Scientist: The target is a DUF7674 domain-containing protein from Elizabethkingia meningoseptica: MMHDKMVKINKKVATEYLKIFYPTIRTEITQLSTGNNFAGIMQAIINHMKLLLKESGVSIISYHMKSMEWLYRNGNSYIKDMIENLFIRSFESLKKLCEHQQWETLYQYIPVKFQEIHLEQIRQDELIINKG

The starting design is a 68-residue minibinder: MSNSDDDKRREAVKKDIRKIISRAEKSMEAIIEKIENETDDDDKEDWKELLEFHKEMKEEFKEILDEI

How does it sit?

Colleague: Every structure and binding outcome here is predicted by modelling, not measured. Two binder helices lie against a mostly helical site. The first touches the target's I20, S59, I60 and Y63. The second sets W47, L50, F53, H54 and M57 against a largely aromatic surface that includes the target's Y17, F21, Y63 and W70.

Scientist: If D16L and E60L were the only differences from the starting design, our first reference, would binding remain the same?

Colleague: No, it is predicted to fall sharply. Binder D16 rests against target S59, and binder E60 forms a salt bridge with target K66. Leucines remove both charges, and the variant finds no reliable placement. Either mutation could be responsible.

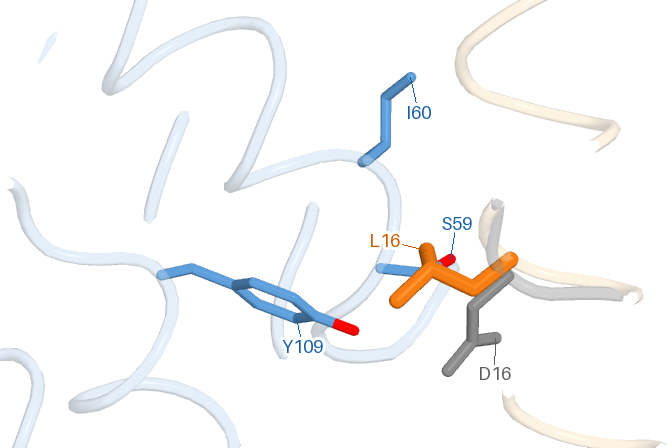
D16L overlaid on the earlier pose, with the old side chain gray, the new one orange, and target S59, I60 and Y109 blue. The close-ups each come from a single predicted structure, whose polar contacts are dashed; the text goes by what most predictions agree on, which may be fewer bonds.

Scientist: Assuming the F53L variant were built, would it beat the reference?

Colleague: Probably not; it would fall far short. F53, on the second helix, lies against target K66, S67 and W70. Leucine yields no dependable pose, suggesting that greasiness cannot replace the broad, flat ring.

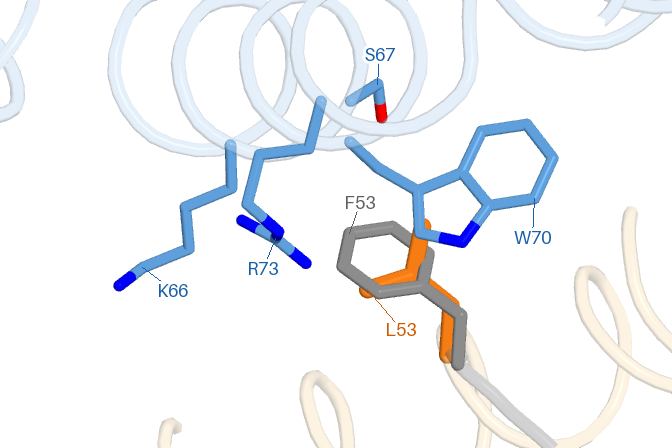
F53L beside target K66, S67, W70 and R73.

Scientist: Does E29A with D46M gain or lose affinity?

Colleague: It gains predicted affinity and becomes the reference. Position 46 trades a salt bridge with target K5 for packing on V13 and a backbone hydrogen bond with Y17. Binder H54 also reaches target F21. Position 29 has no lasting contact either way, so methionine's nonpolar reach is the likelier cause, though it isn't tested alone.

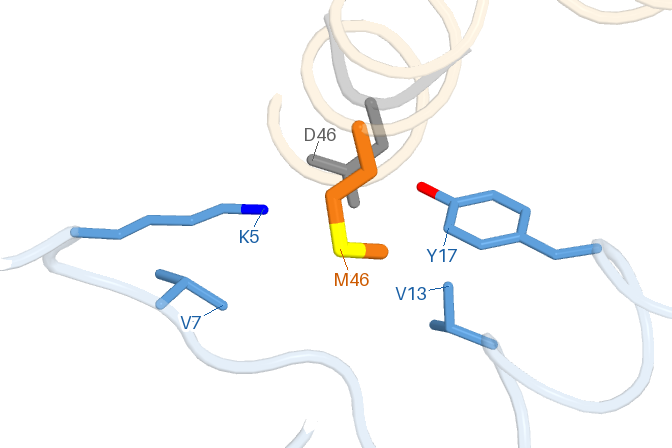
D46M beside target K5, V7, V13 and Y17.

Scientist: Does binding survive R23E and A24W intact?

Colleague: No, it weakens greatly in the prediction. On the first helix, R23 lies along target I60 and Y63, while A24 just grazes Y63. Glutamate shortens one side chain and reverses its charge, and tryptophan may crowd the other site. No convincing pose emerges to separate these effects.

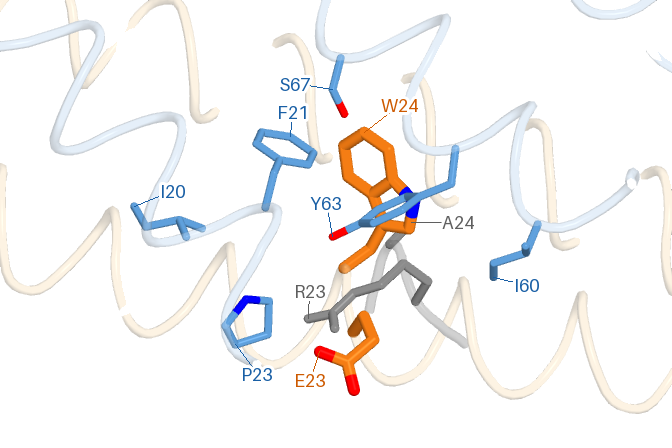
R23E and A24W near target F21, I60 and Y63.

Scientist: What happens to binding with L50K and F53S?

Colleague: It likely drops steeply, with no settled pose. Binder L50 nestles among target Y17, F21 and W70, and binder F53 also meets W70. Adding a charge and removing a ring plausibly spoils this nonpolar patch.

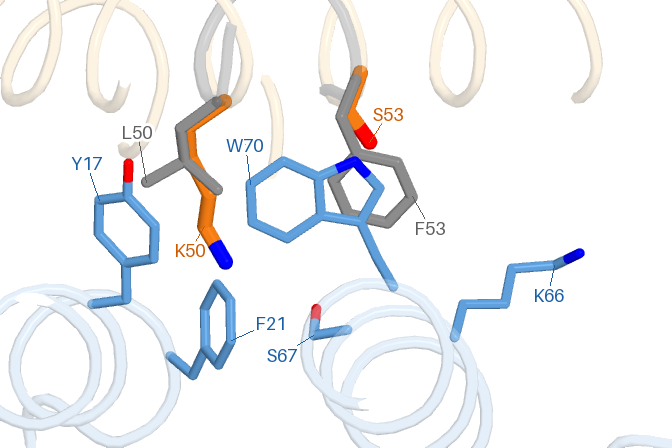
L50K and F53S overlaid on the earlier pose, near target Y17, F21, K66 and W70.

Scientist: Do I20L and R23K give better affinity than the reference?

Colleague: No, predicted affinity is much poorer, and the placement is uncertain. Binder I20 and R23 both touch target Y63. The mutations look conservative, but leucine branches differently and lysine lacks arginine's flat tip, so exact shape may matter at one or both positions.

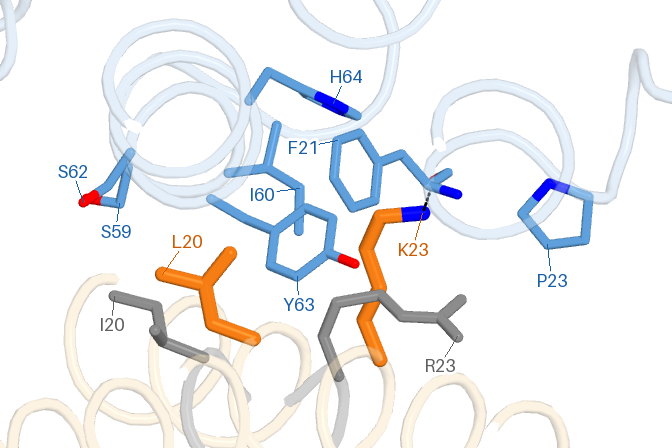
I20L and R23K near target I60, Y63 and H64.

Scientist: With I20K and I31D as the only differences, would binding stay the same?

Colleague: No, it is expected to decrease greatly. Binder I20 packs against target Y63, and binder I31 against the target's own I20. No trustworthy pose remains, perhaps because charges are costly to bury there.

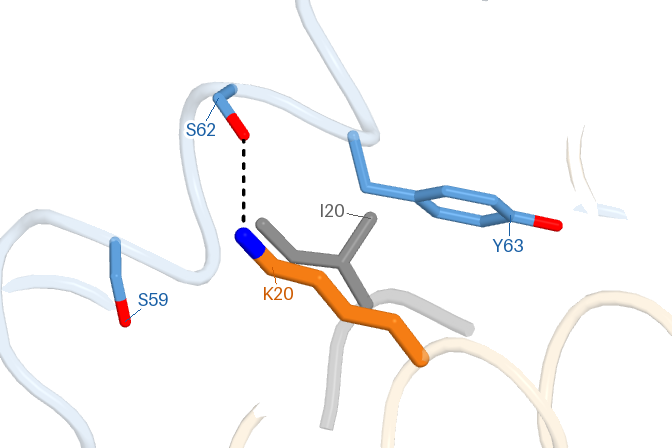
I20K beside target S59, S62 and Y63.

Scientist: Would a variant with D16S and L50Y beat the reference?

Colleague: Probably not; it would fall short. Binder S16 only brushes target S59. Binder Y50 keeps target Y17 and W70 and hydrogen-bonds to Y17's backbone, but loses F21. Binder H54 lets go of target Y63, while binder F61 reaches it. The larger ring may fit less well, though serine could share the blame.

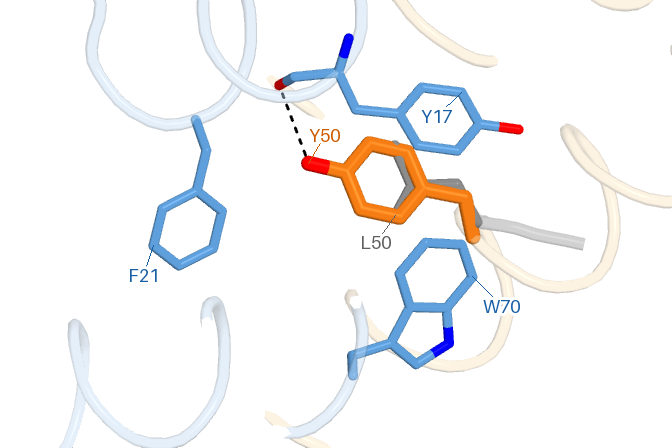
L50Y beside target Y17, F21 and W70.

Scientist: Does D16L alone gain or lose affinity?

Colleague: Neither; predicted affinity is about conserved, and the reference stays. Leucine keeps target S59 and adds I60. Binder F61 again replaces H54 against target Y63, so that swap needn't be harmful. This result points toward E60L in the first trial, although the reference has since changed.

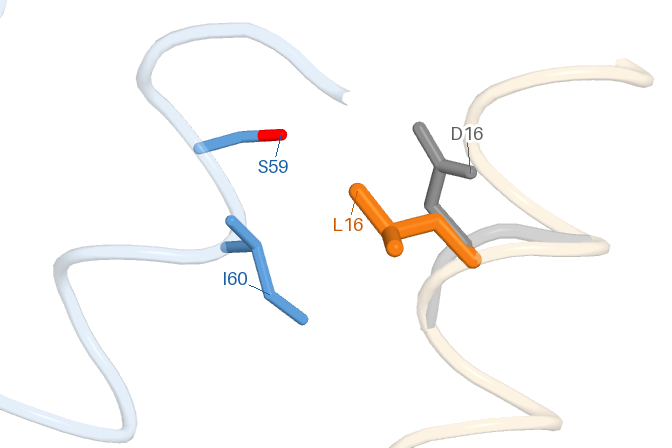
D16L beside target S59 and I60, with the old binder overlaid on the new pose.

Scientist: Does binding come through D16M and E60R intact?

Colleague: No, modelled binding weakens severely. Methionine shifts to target S56 and I60, while arginine puts a positive charge near target K66, replacing the salt bridge. Binder F61 loses K66 too. Repulsion is a plausible cause, though methionine's share is unknown.

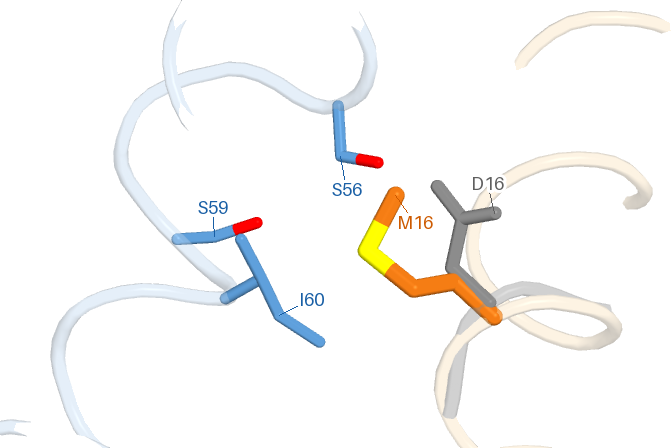
D16M near target S56, S59 and I60, with the old binder overlaid on the new pose.

Scientist: What happens with F53H and F61V?

Colleague: Binding likely goes far down. The smaller, more polar histidine keeps target W70 but loses K66 and S67. Valine loses phenylalanine's contact with K66, and binder H54 leaves target Y63. Both mutations seem to leave the second helix covering less of the target.

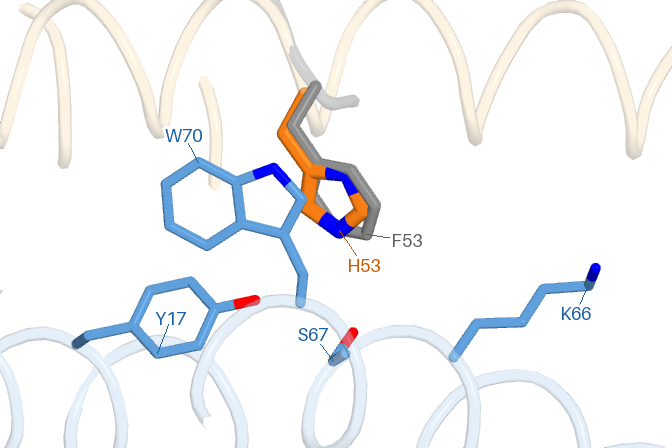
F53H beside target Y17, K66, S67 and W70.

Scientist: Does F61Y give better affinity than the reference?

Colleague: Yes, much better predicted affinity, making it the new reference. The ring keeps target K66 and adds Y63, and tyrosine hydrogen-bonds to S62 and Y63's backbone. Its hydroxyl probably secures this end of the second helix. Binder K19 also gains a hydrogen bond to target S56. Binder E60's salt bridge disappears, so it is evidently dispensable here.

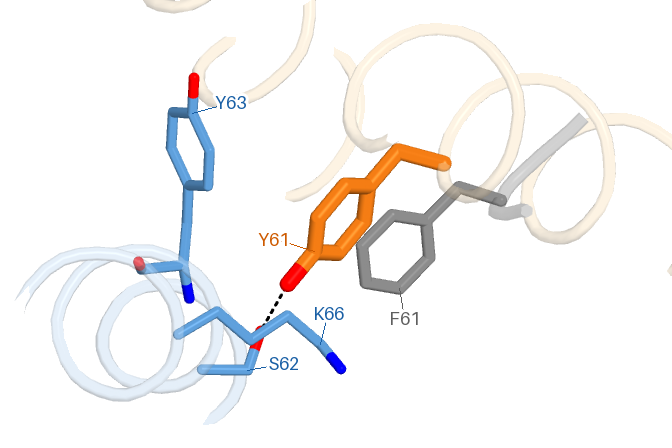
F61Y beside target S62, Y63 and K66.

Scientist: If only L50Q and F53L changed, would binding hold steady?

Colleague: No, computed binding falls heavily, without a credible pose. Glutamine brings a polar group to leucine's place against target Y17 and W70, and position 53 again loses its ring. F53L was damaging alone, so glutamine's effect is unclear.

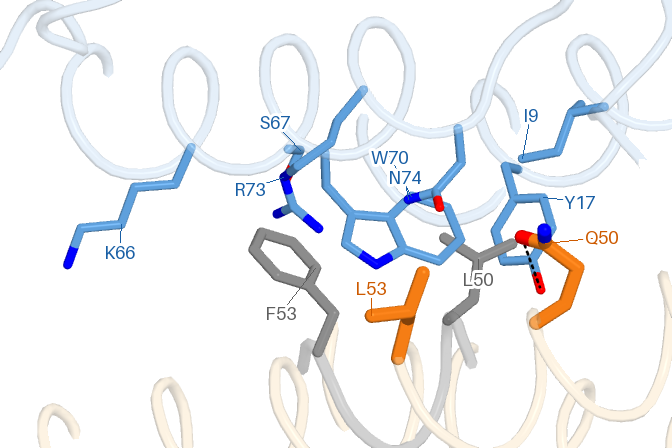
L50Q and F53L near target Y17, K66, S67 and W70.

Scientist: Would a Y61I variant outdo the reference?

Colleague: Probably not; it would trail far behind. Isoleucine still touches target Y63 but gives up K66 and both hydrogen bonds. Binder D16 and K19 lose contacts too. This supports a need for tyrosine's reach and hydroxyl.

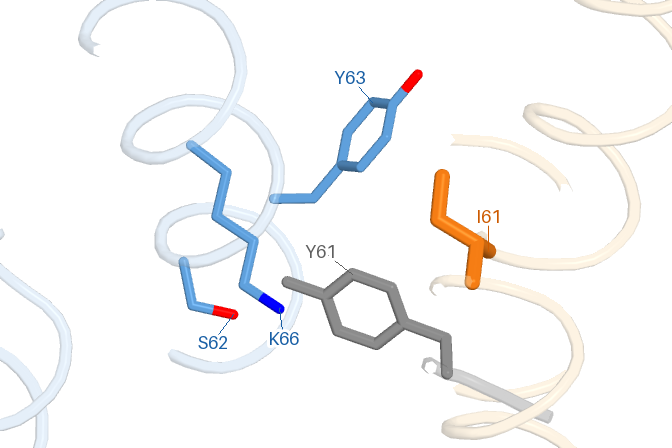
Y61I beside target S62, Y63 and K66.

Scientist: Does K34W gain or lose affinity?

Colleague: It loses a great deal of predicted affinity, and its pose is unresolved. K34, on the first helix, pairs with target E16 and leans on target I20. Tryptophan cannot form that salt bridge and may be too bulky.

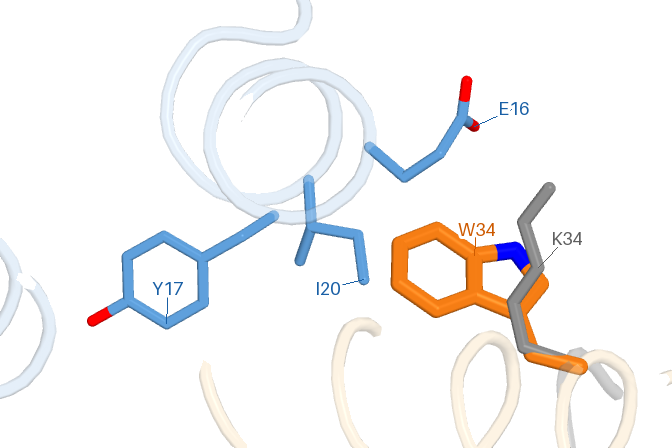
K34W beside target E16, Y17 and I20.

Scientist: Does binding survive S27I and E49A?

Colleague: Yes, and it is predicted to improve, so both are kept. Binder S27 only skims target I20 and F21, whereas isoleucine packs against both and Y63, plausibly filling a nonpolar gap. Position 49 still touches target W70 but sheds a charge. Binder R23 gains hydrogen bonds to target H64 and F21's backbone. Neither mutation can take sole credit.

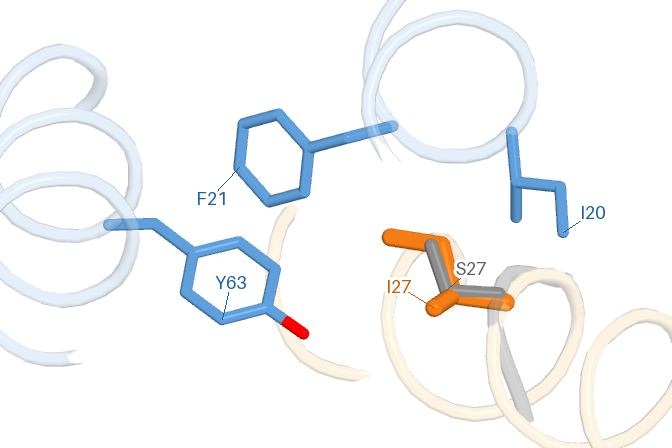
S27I beside target I20, F21 and Y63.

Scientist: Which design is best overall?

Colleague: That one, carrying S27I, E29A, D46M, E49A and F61Y. It has a confidently modelled interface and is predicted to bind far better than the start: MSNSDDDKRREAVKKDIRKIISRAEKIMAAIIEKIENETDDDDKEMWKALLEFHKEMKEEYKEILDEI

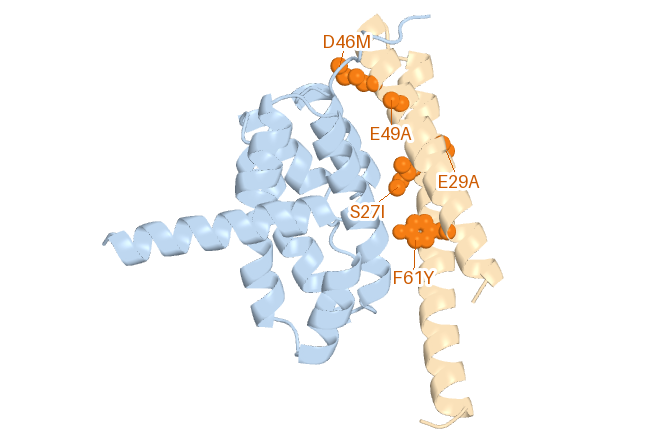
The final complex, with the target pale blue, the binder pale orange, and side chains that differ from the start as orange spheres.

Scientist: What does this target want from a binder?

Colleague: The predictions favor a nonpolar and aromatic core with polar anchors around it. Most directly supported are binder F53 against target W70, Y61 hydrogen-bonding around target S62 and Y63, and K34 opposite target E16. Paired mutations suggest nonpolar side chains at binder 27 and 46, and keeping binder I20, R23 and L50. Binder W47, H54 and M57 line the interface but are untested, while position 16 tolerates leucine. The predictions disfavor shrinking the rings at 53 and 61, adding charges to the core, placing tryptophan on these first-helix sites and, probably, putting positive charge beside target K66.